User: The target is a SET domain-containing protein-lysine N-methyltransferase from the Terrabacteria group.

Target sequence: MFKVKESKHGRGRGIFAVQFIKKGALIHKAPVIVSPKAEFDYLKQTILRNYLFDWGESPGDSAIALGYGSLFNHSYRPNAIYSMNIKKRTIKFYAIKDIPPGEEIVVNYNGRPNDKSPLWFEVK

Starting minibinder: SNLSEEEQERLKKELKRLIDELERLLNDGSSTKAEIRKTQRKIADVIDDLDDSDPFVLQRFFENEPYSDKVIEAVFEALINFPSQ

The two are predicted to dock like this:
Amino acid sequence: MFKVKESKHGRGRGIFAVQFIKKGALIHKAPVIVSPKAEFDYLKQTILRNYLFDWGESPGDSAIALGYGSLFNHSYRPNAIYSMNIKKRTIKFYAIKDIPPGEEIVVNYNGRPNDKSPLWFEVK
Amino acid sequence: SNLSEEEQERLKKELKRLIDELERLLNDGSSTKAEIRKTQRKIADVIDDLDDSDPFVLQRFFENEPYSDKVIEAVFEALINFPSQ
């Protein structure tokens, strides 16, 4: 369905469609490591600051998505969303529009596709 | 874990019922935000129960059922706003 590939504009690696992905498809289900709120200042001093998801109530815990989950880049014009399961400690990624082969799969790190809020950290 | 075929069919029928209900609520000018959110939460829970067994259930619903963009967007909102606890 997808592959890891170098993304443009200094974003590091990203997730790219290798086949046509239909709206509503489940792209990936990632287990997460949850870091408590008290550890956030330590995480900000590491490369991991660029891979954090808000977890649960905000402001609150952070999560590092395992598998491919932390490799989805941010966009204010996303073609996917993510959905958290707090109990199971997973993040699921769904296509919200048709994604042709070769297109990068991107999410809005604010959660909602239309949320233009600035991120609390620099996006790479 | 994967569900039996019978369990999957029951949940798919329930999912259809809930999305049809969401459509009715969205089209009814007297529906409250609380009613819509309650239905959205149930939809998110059913999708979560189905995902391990049938990761393409939403894609097939959106392809095979004549749901408007408004309804489809409300289902995506449910997935964003109601993380399973």

All structures and effects on binding here are computed predictions, not measurements. How does the first round's swap, E77D in the binder's helix 4, fare?

Advisor: It scores about level with the start, which remains the running best. E77 has no steady partner, whereas the shorter aspartate forms a salt bridge with target R112. Meanwhile, binder L58 loses touch with target G24 and Y94, which may offset the new pairing.

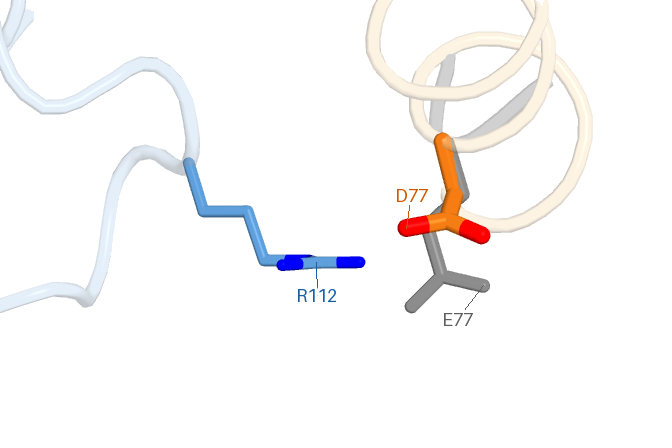
E77D beside target R112, with the old side chain in gray, the new one in orange and the target residue in blue. These views use one predicted model apiece and draw its polar contacts as dashes; the text follows the consensus of the predictions, so the two can differ.

User: What about I72N, in the same helix?

Advisor: This scores above the start and becomes the running best. Both residues only graze target K23, so local contacts don't explain the gain. Elsewhere, binder I47 meets target Y94, binder D48 adds a backbone hydrogen bond with target K92, and binder D49 pairs with target K88. Binder L58 and Q59 let go of target Y94 and A25, respectively.

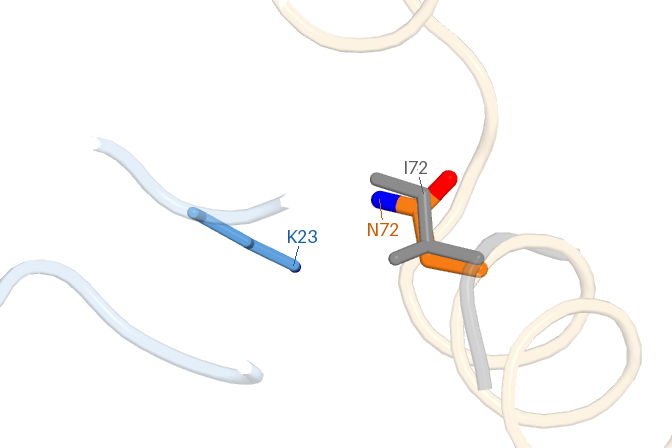
I72N, shown with target K23.

User: With N72 carried forward, what does L79N do?

Advisor: It scores far below the running best. L79, in helix 4, rests against target I81 and Y94 and makes a backbone hydrogen bond with target S83. The variant cannot be placed reliably, so its contacts are unknown. A small polar amide is probably a poor substitute for leucine against those largely nonpolar side chains.

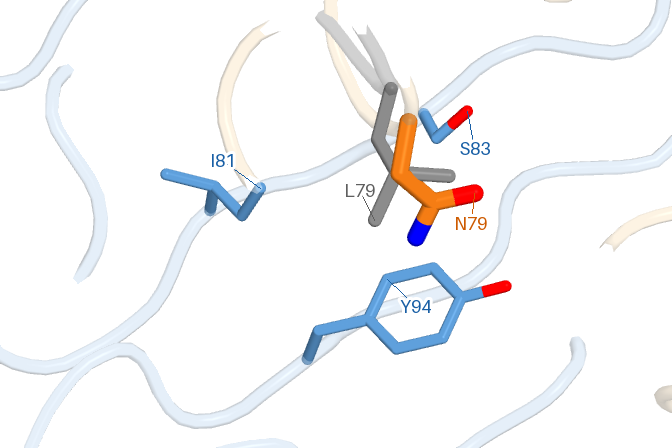
L79N laid onto the earlier design's pose, with target I81, S83 and Y94.

User: And I80A, next door?

Advisor: The prediction hardly moves, and I80 stays. Isoleucine leans on target I81 and R112, while alanine only skims target I81, Y82 and G111. Binder N81 picks up R112, perhaps compensating, although the binder's P55–F56 loop loses a hydrogen bond to target L26 and contact with target M1.

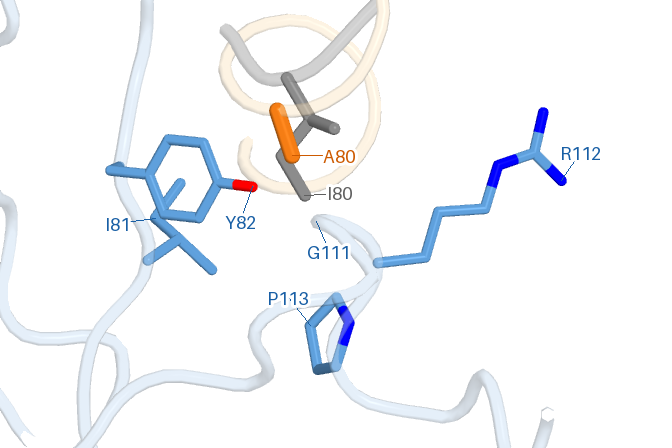
I80A among target I81, Y82, G111, R112 and P113.

User: How does N72R compare?

Advisor: It is predicted to destabilize the complex greatly. Where asparagine just brushes target K23, arginine presses against it, bringing two positive charges together. Repulsion is the likely cost. The helix 2 contacts that appeared with I72N also disappear.

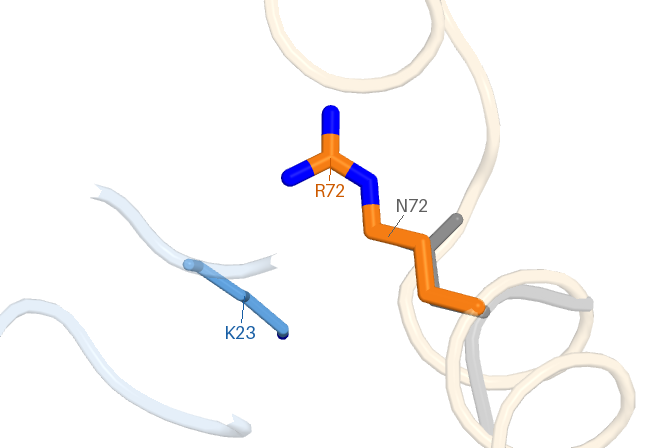
N72R next to target K23.

User: What happens with E63M, in helix 3?

Advisor: The variant falls far below the running best. Both glutamate and methionine have only marginal contact with target K22 here, so direct contacts explain little. Removing a negative charge near a lysine may matter. Farther off, binder I47 and D49 lose their partners and binder P55 its hydrogen bond, though binder L58 and Q59 regain their starting contacts.

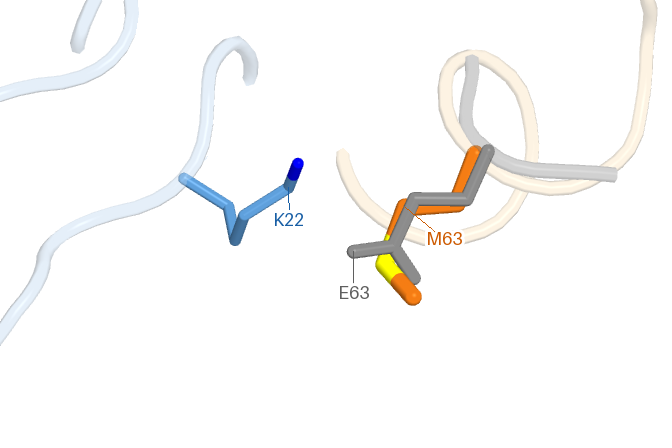
E63M with target K22.

User: And Q59G, a turn earlier in that helix?

Advisor: That scores below the running best. Glutamine lies against target K22 and G24, whereas glycine scarcely reaches target K23 and G24. Having no side chain probably costs packing, and glycine's flexibility may also loosen the helix.

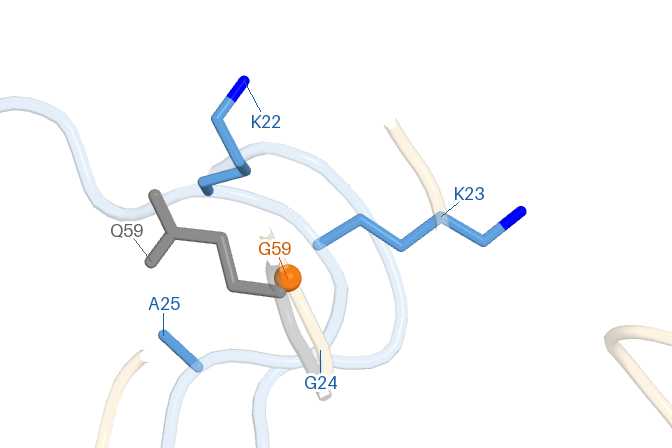
Q59G alongside target K22, K23, G24 and A25.

User: What does the round with D48N, in helix 2, show?

Advisor: A large predicted destabilization of the complex. D48 forms salt bridges with target K88 and K92, a hydrogen bond with target N85 and a backbone hydrogen bond with K92. Neutral asparagine is left hydrogen bonding to K92 alone. Nearby, binder I47, D49 and D51 lose target Y94, K88 and L26, respectively. The cost may lie in this wider loosening, so it can't be pinned on charge alone.

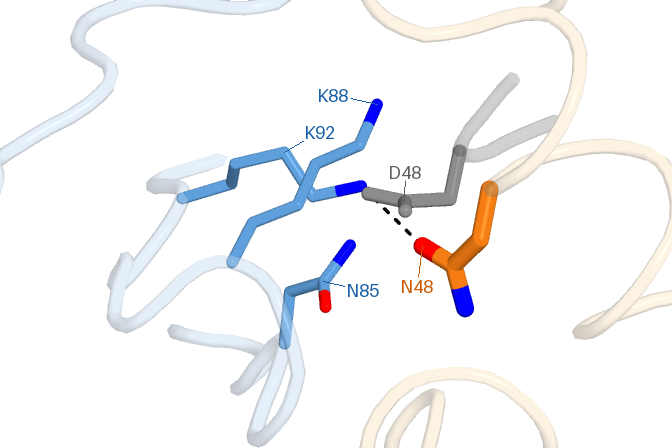
D48N with target N85, K88 and K92.

User: How about F56Y, in the loop before helix 3?

Advisor: It scores below the running best. The ring trades contact with target M1 for target L26, and the helix 2 contacts gained with I72N are lost. Tyrosine's added hydroxyl may suit the spot beside the nonpolar methionine less well.

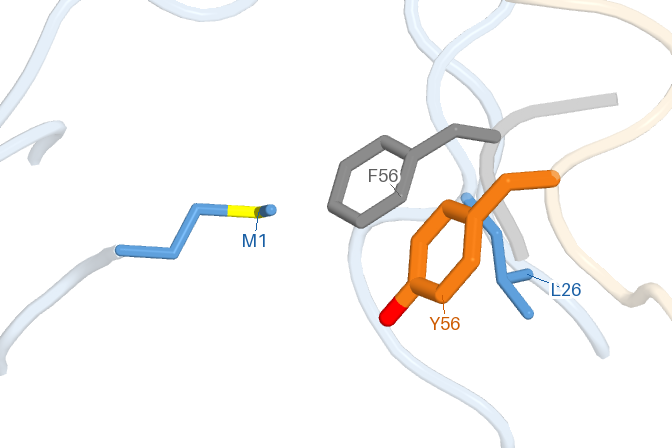
F56Y near target M1 and L26.

User: And P55V, in the same loop?

Advisor: This swap is predicted to destabilize the complex substantially. Valine still touches target L26 but lacks the backbone-to-backbone hydrogen bond that proline makes with it, and helix 2 again sheds contacts. Proline's ring restricts the backbone, which plausibly holds the loop in position for that bond.

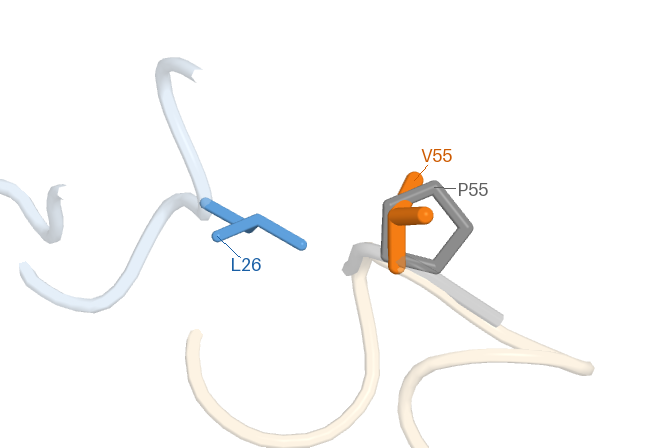
P55V beside target L26.

User: What comes of L58Y, in helix 3?

Advisor: It lands far below the running best. Leucine sits against target G24, but tyrosine hardly meets it, and the binder shifts position. Binder D48 loses its salt bridge and backbone hydrogen bond with target K92 and engages target K88 more closely. The larger ring may not fit the original arrangement.

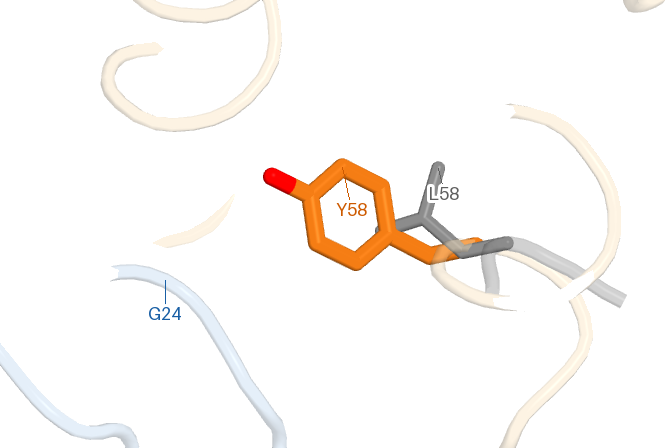
L58Y with target G24, the old binder laid onto the new pose.

User: And L58Q at that position?

Advisor: Glutamine also scores far below leucine. Contact with target G24 fades, the binder moves, and its D48 switches a backbone hydrogen bond from target K92 to K88. Since both an aromatic and a polar replacement disturb the pose, leucine's shape and nonpolar character probably help seat the binder.

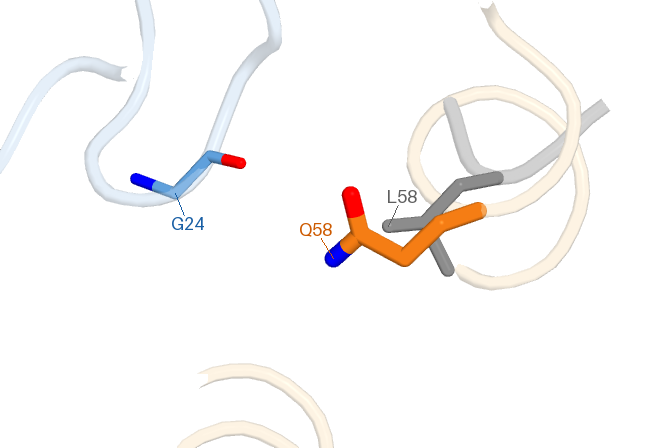
L58Q with target G24, the old binder overlaid on the new pose.

User: Back in helix 2, what does D48P do?

Advisor: It scores about the same as the running best, so D48 stays. Proline retains the backbone hydrogen bond with target K92 but gives up the salt bridges and the bond to target N85. Binder Q85 gains target I86, while binder I47 and F76 lose target Y94 and A95. The charge at 48 therefore looks dispensable. Unlike asparagine, proline preserves binder D49's bridge to target K88, which might account for some of the difference.

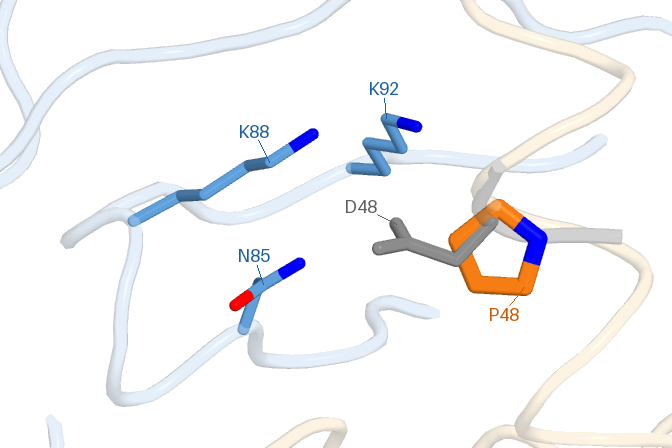
D48P with target N85, K88 and K92.

User: How does E77K fare?

Advisor: The complex is predicted to be strongly destabilized. In the running best, unlike the start, E77 forms a salt bridge with target R112. Lysine finds no steady partner, and binder I47, D49 and P55 lose interactions too. Given that aspartate is tolerated in the first round, an acid seems to suit this arginine's surroundings better than another positive charge.

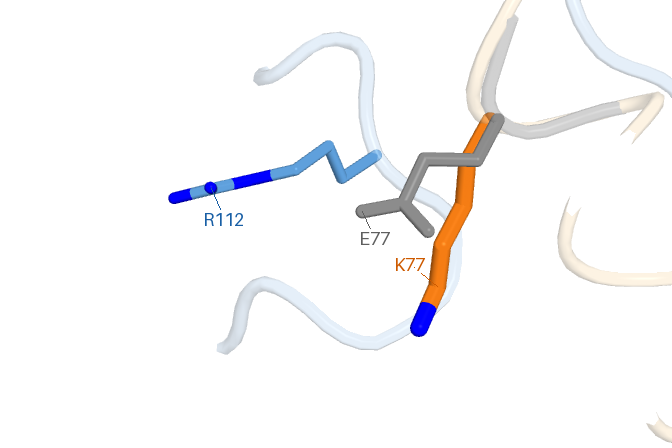
E77K, shown with target R112.

User: What about Q59S?

Advisor: Serine is predicted to stabilize the complex, and it joins N72 in the new running best. It keeps glutamine's contacts with target K22 and G24 and adds target A25. A short side chain may nestle more closely against this target loop, while still offering the packing that glycine lacks.

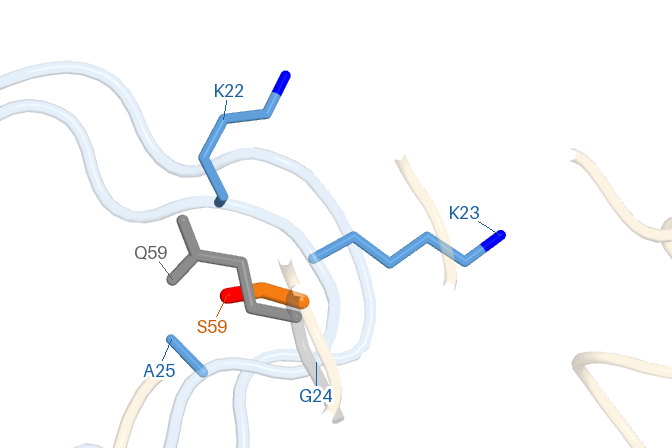
Q59S alongside target K22, K23, G24 and A25.

User: On that new background, what does D51T in helix 2 do?

Advisor: It makes little predicted difference and isn't kept. Aspartate contacts target L26, K92 and Y94, with a salt bridge to K92 and a hydrogen bond to Y94. Threonine still lies against L26 and Y94 and hydrogen bonds to both K92 and Y94. A neutral hydroxyl can apparently stand in for the acid here.

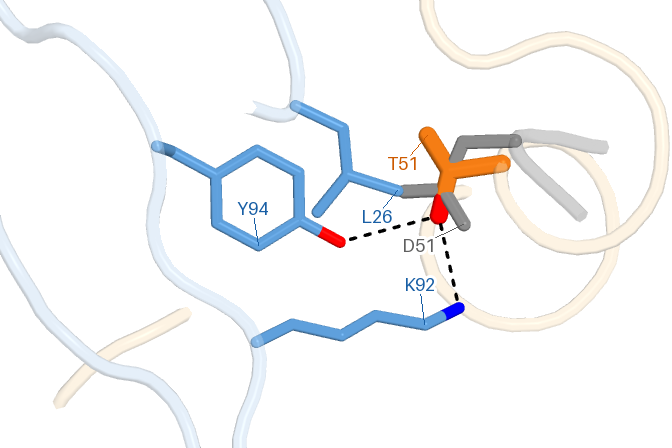
D51T among target L26, K92 and Y94.

User: And L79F?

Advisor: This one scores below the running best. Phenylalanine keeps leucine's contacts with target I81 and Y94 and the backbone hydrogen bond with target S83, and adds packing against S83. However, binder I47 loses Y94. The bigger ring may crowd a surface that leucine shares comfortably.

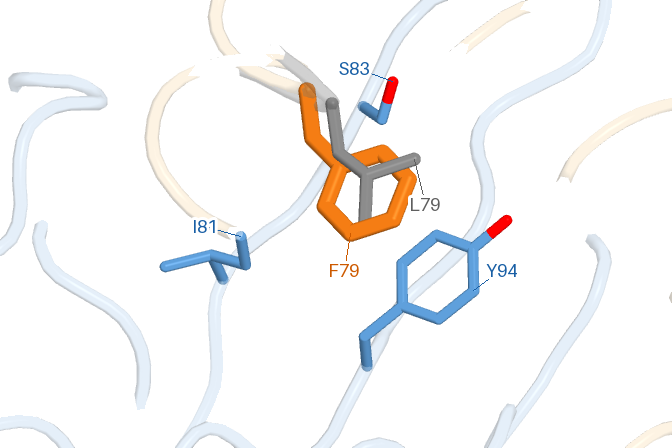
L79F with target I81, S83 and Y94.

User: What does the N72Q round give?

Advisor: Roughly a tie, so N72 remains. Asparagine now rests against target K23, and the longer glutamine hydrogen bonds to it. Binder S59 exchanges packing against target G24 and A25 for hydrogen bonds to the target backbone at K23 and A25, while binder F62 loses K23. Either neutral amide seems acceptable beside this lysine.

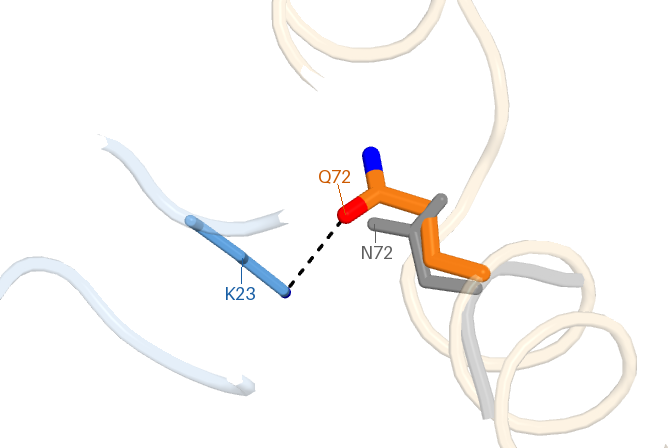
N72Q next to target K23.

User: And I80Q?

Advisor: It is predicted to destabilize the complex. Isoleucine contacts target I81, R112 and P113. Glutamine keeps I81 and hydrogen bonds to the backbone of target G111, but binder L79 loses its hold on I81. Since alanine is tolerated in an earlier background, disturbing L79 or introducing a polar group is a likelier cause than losing isoleucine's bulk.

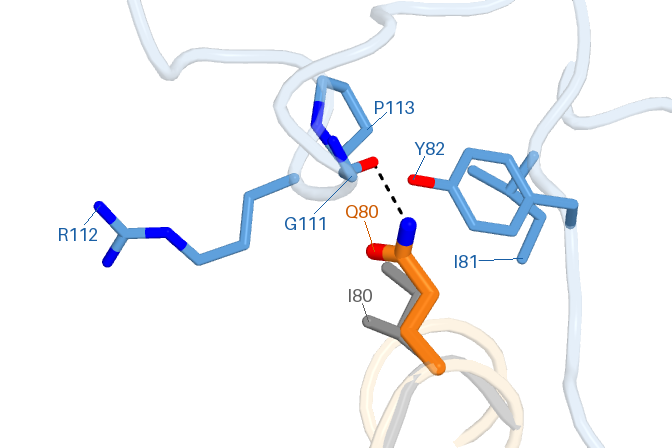
I80Q among target I81, Y82, G111, R112 and P113.

User: Which design is best overall?

Advisor: The one carrying I72N and Q59S. It scores far above the start, and its interface is predicted with confidence.

Final sequence: SNLSEEEQERLKKELKRLIDELERLLNDGSSTKAEIRKTQRKIADVIDDLDDSDPFVLSRFFENEPYSDKVNEAVFEALINFPSQ

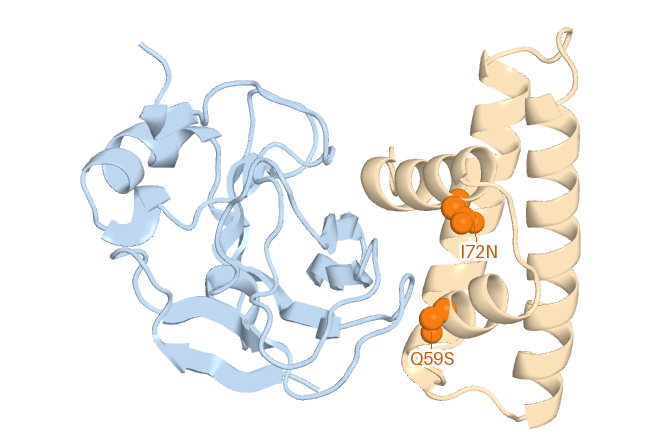
The whole final complex, with the target in pale blue, the binder in pale orange and side chains that differ from the start as orange spheres.

User: So what does this target want from a binder?

Advisor: The predictions favor closely fitting nonpolar side chains: binder L79 against target I81 and Y94, binder L58 against target G24, and binder P55 and F56 at target L26 and M1. Avoid larger or more polar residues at 56, 58 and 79, and keep the proline. Binder F62 and F76 also line the interface, though no swap tests them.

Along the target's K22–A25 loop, the predictions favor a small serine at binder position 59 and a neutral amide at 72, and disfavor glycine at the former and arginine at the latter. Near the target's basic residues, they favor glutamate at binder position 63 and an acid at 77, where lysine should be avoided.

Other binder positions allow some choice: aspartate or threonine at 51, aspartate or proline but not asparagine at 48, and isoleucine or alanine but not glutamine at 80.